The surface this binder covers is a largely helical patch with an adjoining loop, where greasy side chains lie among polar ones. It belongs to a TerB family tellurite resistance protein from Candidatus Hydrogenedentes, possibly just one domain of it. Every structure and outcome here is a computed prediction, with nothing measured in a lab.

The target: MLERLNRHEQRCLMELLVYLTRADHTVMEAKREMLREYSELLEVELDSLDKTLTPEEVVPQFQSPASRVIVLQELFRLARLDGNFTIIEQSVLLDIASMMGFPMELVQKIETWVVDGLEWTLRGEDLLDEAAHTILRKA

The starting minibinder, 70 residues long: SAAEHAYLILKHAVDQGKPLEGVEVVRESLRRLGAPIDPEVKRRIGAIFAERLDPDARRKFLAALERYPQ

Structure prediction before any mutation:
């Protein structure tokens, strides 16, 4: 879905992702690794970002409902990635969603979709591990 | 709304065993939004979560709510 964002929007997404990780004083390594993956995928250097930007300055750059949903999905994915979803991260996500004009019912549906996707990925990884211990041992 | 923000933040905080941190985060969130919460709504939200706390934590939690969300 990131390909549906234009180049400027992709850069603005990176600004919000970095902002979210900086709002929590304890930065987990899994989230830092995810930021590097976004940086490589979107071809946006982390050092090139303006760390003085606030969500109030960045959110208006997303002018379509689709772009706002995509951004919120990615923010929730980063926050939920390692199971360490903090109170500060939740507050920041709710603030951003409010600035984007989302009713909280829709925010909760987006978060549920993200959580389901993360769990689906983990179940797929579990199957890979099970297969590795089961089928290749006889080859 | 301010009430929905406070509820969701406090629920998450109480679920994590950190009710006082939750109050601080609510205060900061509502200050940032410029969206004060109705004192009666604040009291009702506090009562919902206070039932889940032991007596010492409950007293500190309710006192913090009374003092901070302005």
């Amino acid at each position: 879905m990131l390909e549906r964002l234009n180049r400027h929007e992709q850069r603005c997404l990176m600004e919000l992702l970095v902002y979210l990780t900086r709002a929590d004083h304890t930065v987990m390594e899994a989230k830092r690794e995810m930021l590097r993956e976004y940086s490589e995928l979107l071809e946006v250097e982390l050092d090139s970002l303006d760390k003085t930007l606030t969500p109030e300055e960045v959110v208006p750059q997303f002018q379509s409902p689709a772009s706002r949903v995509i951004v919120l999905q990615e923010l929730f994915r980063l926050a939920r990635l390692d199971g360490n979803f903090t109170i500060i991260e939740q507050s920041v996500l709710l603030d951003i969603a409010s600035m984007m004009g989302f009713p909280m019912e829709l925010v909760q549906k987006i978060e549920t979709w993200v959580v389901d996707g993360l769990e689906w990925t983990l179940r797929g990884e579990d199957l890979l591990d099970e297969a590795a211990h089961t089928i290749l041992r006889k080859a | 709304s301010a009430a929905e923000h406070a509820y969701l933040i406090l629920k998450h905080a109480v679920d994590q065993g950190k009710p006082l941190e939750g109050v601080e985060v609510v205060r900061e969130s509502l200050r940032r939004l410029g969206a004060p919460i109705d004192p009666e709504v604040k009291r009702r939200i506090g009562a919902i979560f206070a039932e889940r706390l032991d007596p010492d934590a409950r007293r500190k939690f309710l006192a913090a709510l009374e003092r901070y969300p302005q």

The binder's first helix lies against the target's F85, I87, Q90, S91, L94 and M104, while its second meets I87, S91 and D95. Residues numbered 85 or higher are always the target's, and the rest are the binder's. Each trial is compared with the reference, the best design so far.

## Trial 1: Positions 4, 5 and 33

What does E4->D/H5->F/L33->E do to complex formation? It is predicted to be strongly disfavoured, with no reliable placement of the binder. In the reference, E4 rests on the target's M104, H5 meets L94, and L33 grazes D95. An acid near D95 could be repelled, but any of the substitutions might be responsible.

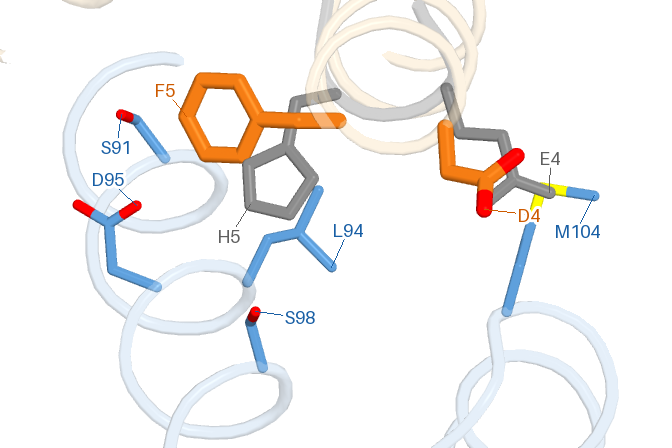
H5->F and E4->D near the target's L94 and M104, with old side chains gray, new ones orange and target residues blue. These views use one predicted model apiece and draw its polar contacts as dashes; the text goes by what most predictions agree on, which may be fewer bonds.

## Trial 2: Position 13

Is A13->V tolerated without loss of affinity? No, predicted affinity falls sharply, and the bound arrangement becomes uncertain. A13 sits against the target's I87, probably too snugly to leave room for valine's extra methyl groups.

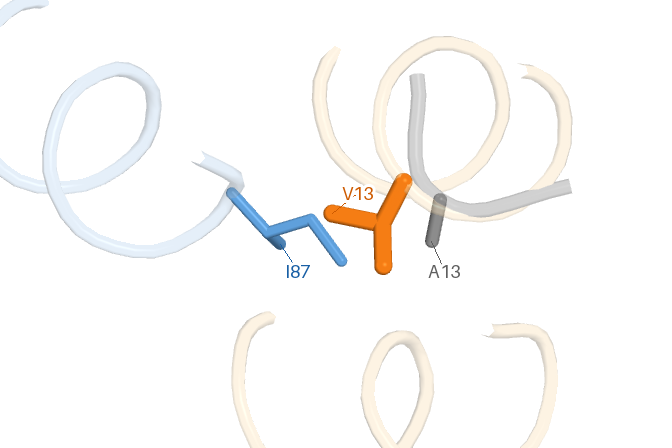
A13->V beside the target's I87, with the variant laid onto the reference's pose.

## Trial 3: Positions 8, 16 and 25

If only stronger binders are worth making, does L8->V/Q16->M/V25->S qualify? It doesn't: predicted binding goes down, and no dependable complex emerges. In the reference, L8 covers the target's L94 and M104, V25 touches I87, and Q16 hydrogen bonds to the F85 backbone. Shrinking the hydrophobic side chains may cost burial, though no substitution is tested alone.

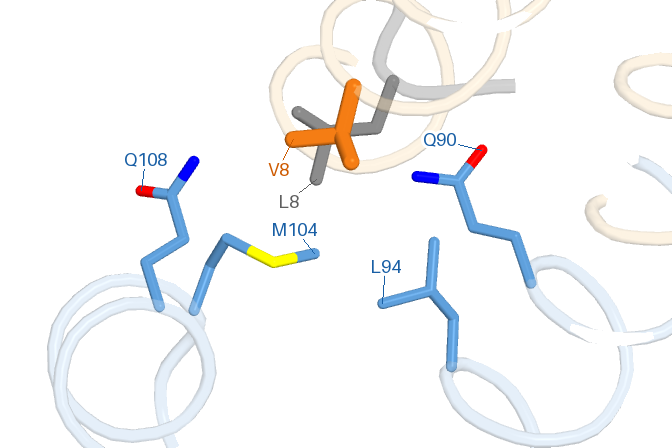
L8->V among the target's Q90, L94, M104 and Q108.

## Trial 4: Positions 4, 5 and 18

After E4->N/H5->F/K18->R, does the binder hold on more or less avidly? Far less avidly, the prediction suggests, and its position is unresolved. The original residues meet the target's M104, L94 and I87, respectively. H5->F is a suspect because it also appears in trial 1, but both trials replace E4 too.

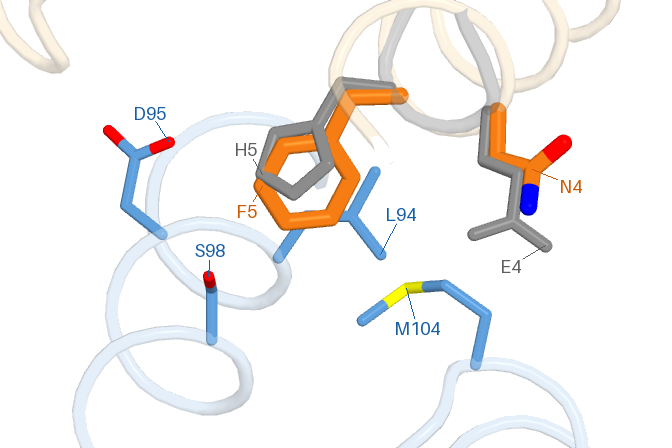
H5->F and E4->N near the target's L94 and M104, laid onto the reference's pose.

## Trial 5: Position 11

How does K11->R fare against the reference? It is predicted to fare better. K11, on the first helix, has no steady partner, whereas arginine hydrogen bonds to the target's Q108. Its longer reach and broad guanidinium tip probably make that bond possible. R11 joins the reference.

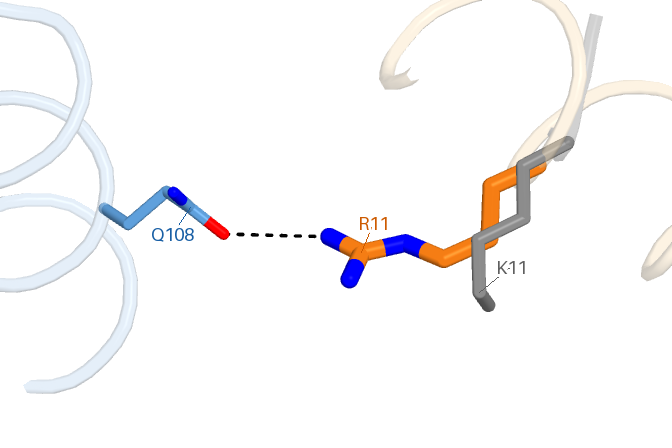
K11->R beside the target's Q108.

## Trial 6: Position 5

How does H5->Q affect the favourability of binding? In the computed complex, it goes up. Histidine touches the target's L94 and M104, glutamine keeps only L94, and the binder's I9 loses its own contact with L94. These losses don't explain the gain, although a flexible amide may suit this spot better than a ring. Q5 is carried forward.

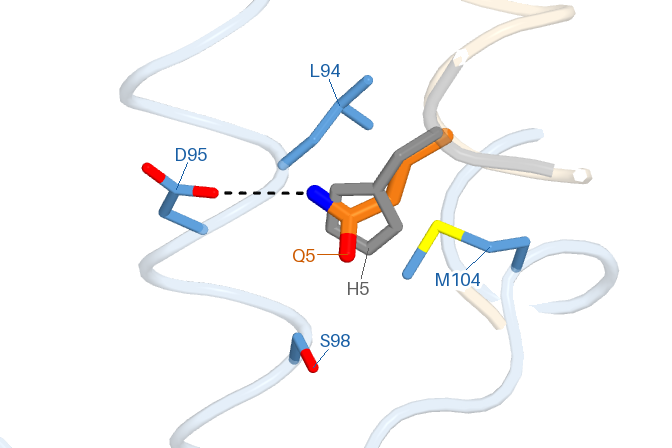
H5->Q near the target's L94, D95, S98 and M104.

## Trial 7: Position 9

What happens to complex formation with I9->L? It is predicted to be disfavoured. I9, on the first helix, rests on the target's S91, and leucine reaches Q90 and L94 as well. The binder's H12 gains a hydrogen bond to Q90, while K18 leaves I87. The wider contact doesn't account for the decline, which may reflect a poorer fit in shape.

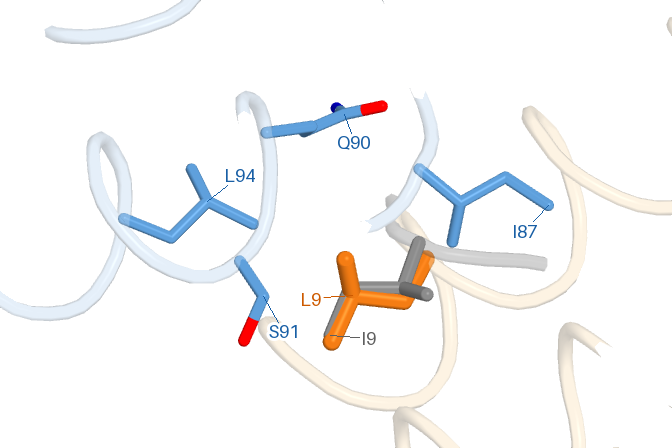
I9->L among the target's I87, Q90, S91 and L94.

## Trial 8: Positions 16, 26 and 68

Is Q16->I/V26->A/Y68->F tolerated? Yes, and predicted affinity even improves. Position 16 trades a hydrogen bond to the target's F85 backbone for hydrophobic contact with I87. Elsewhere, Q5 gains a hydrogen bond to S98 and K18 loses touch with I87. Positions 26 and 68 have no steady target contact before or after. I16 is the tempting explanation, but the credit can't be separated, and all three substitutions enter the reference.

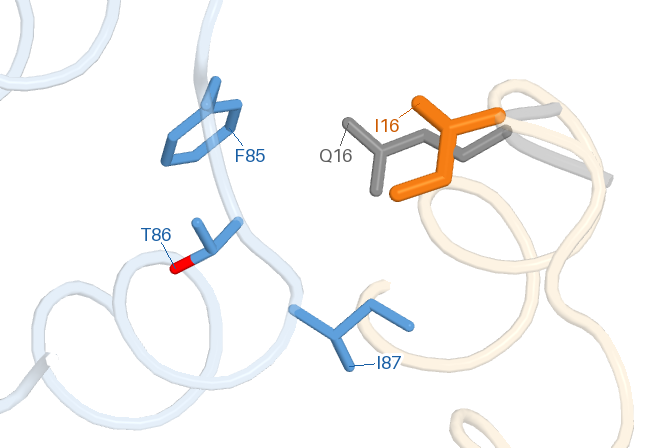
Q16->I beside the target's F85, T86 and I87.

## Trial 9: Position 4

On a budget that covers only improvements, does E4->M make the cut? It doesn't, as modelled binding goes down. Methionine lies against the target's M104 just as glutamate does, and Q5 adds a hydrogen bond to D95. The contacts leave the drop unexplained, though glutamate's charge may help near the start of a helix.

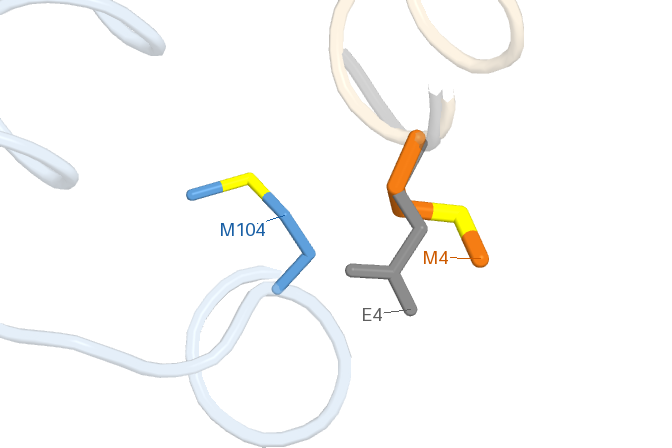
E4->M beside the target's M104.

## Trial 10: Positions 16, 18 and 32

Does I16->D/K18->A/R32->Y bind more or less avidly? Much less avidly, by prediction, with no trustworthy binding geometry. Aspartate puts a charge where I16 meets the target's I87, alanine shortens a loop residue that brushes I87, and tyrosine cannot reproduce R32's salt bridge with D95. How the damage divides among them is unknown.

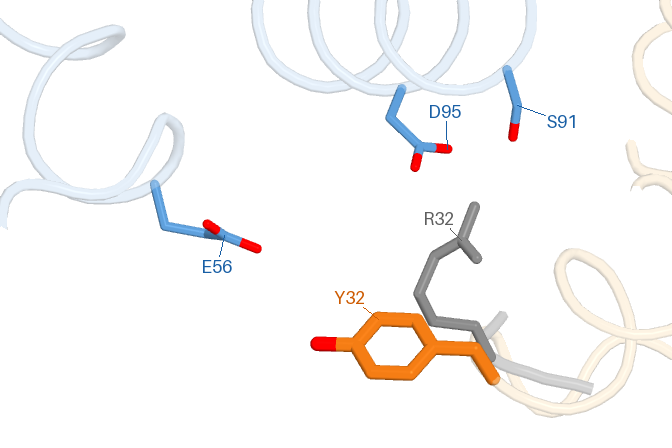
R32->Y near the target's S91 and D95, laid onto the reference's pose.

## Trial 11: Position 1

How does S1->D compare with the reference? It is predicted to fare about equally, so S1 stays. Both side chains only skim the target's M104 from the end of the binder's chain, where a new charge apparently matters little.

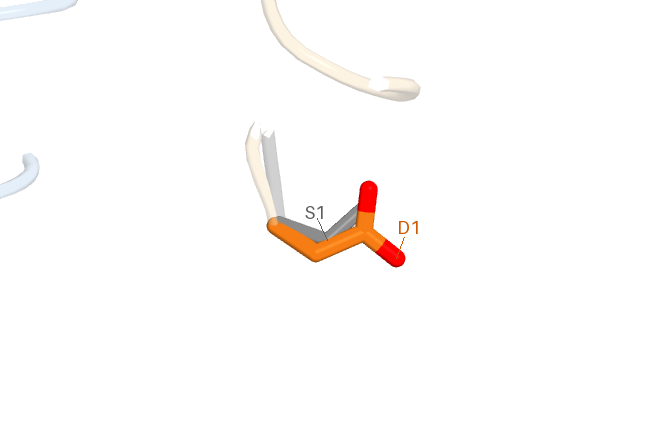
S1->D, with no target residue close enough to be drawn.

## Trial 12: Position 9

What does I9->H do to the favourability of binding? The prediction has it falling steeply, with no convincing complex. A polar ring replaces the branched hydrocarbon that sits on the target's S91. Since leucine also sets the design back, this site seems to depend on isoleucine's shape as well as its greasiness.

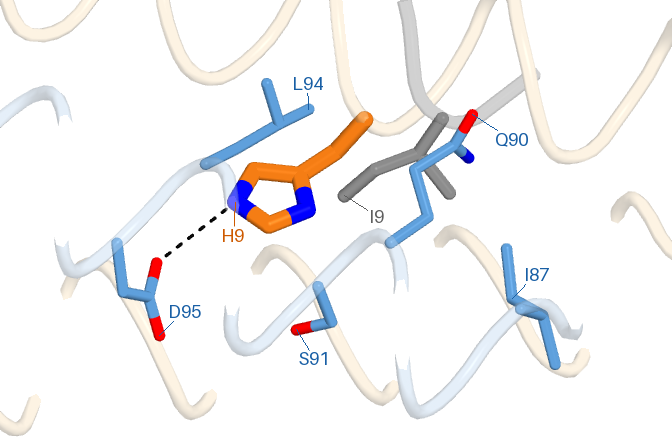
I9->H among the target's I87, Q90, S91, L94 and D95.

## Trial 13: Position 25

How does complex formation respond to V25->I? It is predicted to be essentially unaffected. Isoleucine keeps valine's contact with the target's I87 and extends to I88. This part of the second helix seems to have room for another carbon without rewarding it, and V25 remains.

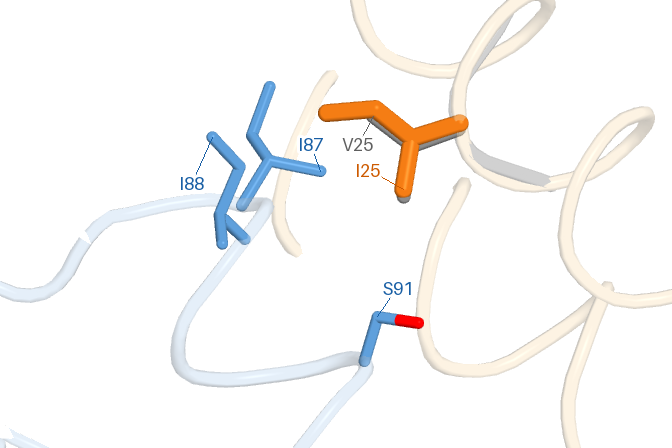
V25->I near the target's I87, I88 and S91.

## Trial 14: Positions 8, 13 and 25

Can the binder take L8->S/A13->Y/V25->L without losing affinity? No, the predicted loss is large, and its placement is unreliable. Serine removes the hydrophobic bulk that meets the target's L94, M104 and Q108, while positions 13 and 25 both grow beside I87. Trial 2 makes crowding at 13 plausible, without isolating the cause here.

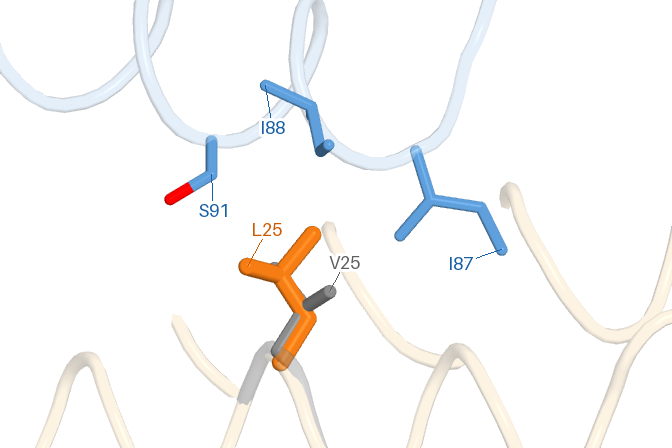
V25->L near the target's I87, I88 and S91, laid onto the reference's pose.

## Trial 15: Position 29

If only a gain in binding counts, does S29->K qualify? It doesn't, since predicted binding is flat, and S29 stays. From the second helix, serine just grazes the target's S91 and D95. Lysine lies along S91, hydrogen bonds to its side chain and backbone, and forms a salt bridge with D95. I9 regains L94, but Q5 loses its bond to S98. That loss, or the cost of pinning down a flexible lysine, may offset the gains.

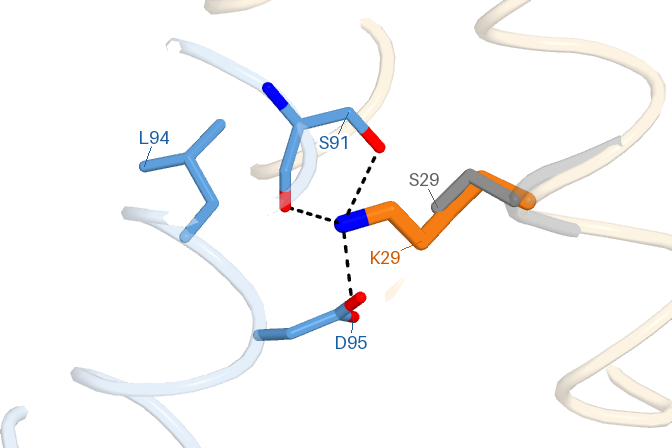
S29->K near the target's S91, L94 and D95.

## Trial 16: Position 22

Is binding more or less avid after G22->R? It is predicted to be far less avid, and the binder finds no well-defined position. G22, on the second helix, only brushes the target's I87. Even so, a long, charged side chain may have nowhere to go.

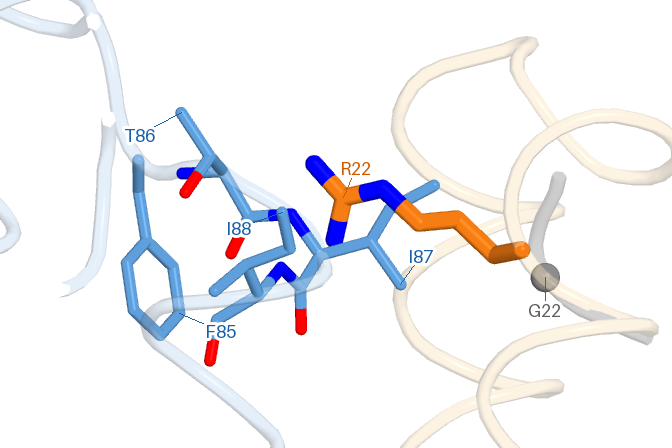
G22->R near the target's F85, T86, I87 and I88, laid onto the reference's pose.

## Trial 17: Position 22 with serine

How does G22->S fare against the reference? It is predicted to fare far worse, again without a credible bound arrangement. Serine is small, so arginine's length and charge can't be the whole story. Glycine may let the helix approach the target's I87 closely, or permit a backbone shape the binder needs.

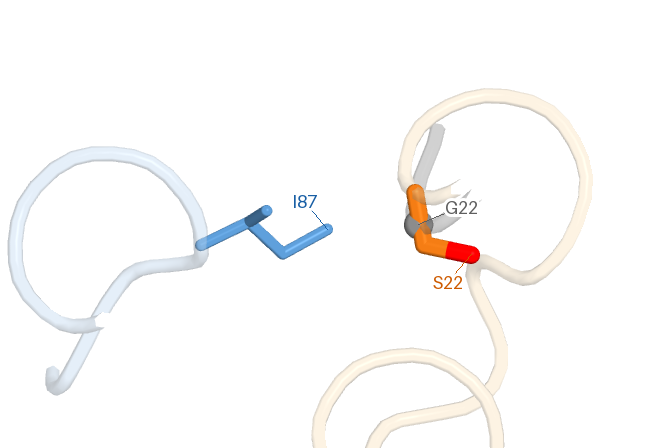
G22->S beside the target's I87.

## What the target wants

The best design comes from trial 8. It carries H5->Q/K11->R/Q16->I/V26->A/Y68->F, has a confidently modelled interface, and is predicted to bind far better than the start.

Its sequence: SAAEQAYLILRHAVDIGKPLEGVEVARESLRRLGAPIDPEVKRRIGAIFAERLDPDARRKFLAALERFPQ

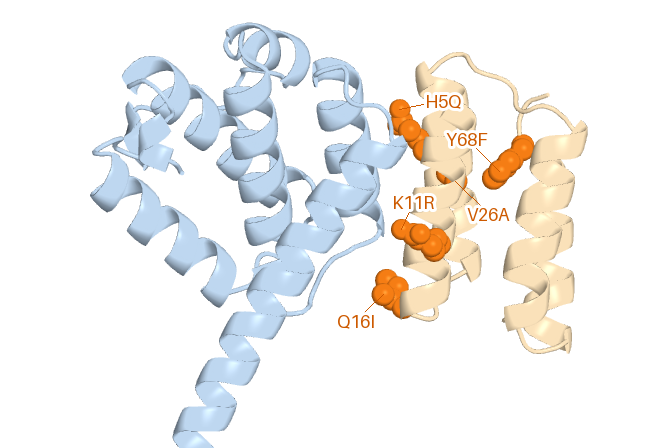
The final complex, with the target pale blue, the binder pale orange and side chains that differ from the start as orange spheres.

The predictions favour a close fit around the target's I87, which the binder surrounds with H12, A13, I16, E21 and V25. Position 13 does best small, 22 as glycine, and 25 with either valine or isoleucine. H12 also meets Q90 and hydrogen bonds to the F85 backbone, though it is never varied.

Further along, the favoured design keeps isoleucine at 9 against S91 and a full-sized hydrophobic residue at 8 over L94 and M104. Polar partners complete the interface: glutamate at 4 beside M104, glutamine at 5 for S98, arginine at 11 for Q108 and arginine at 32 for D95. The evidence for L8, I16 and R32 comes only from combined substitutions.

The predictions argue against adding bulk at 13 or 22, swapping I9 for leucine or histidine, and replacing E4 with methionine. They also caution against chasing contacts for their own sake, since the extra ones at 9, 25 and 29 bring no predicted gain.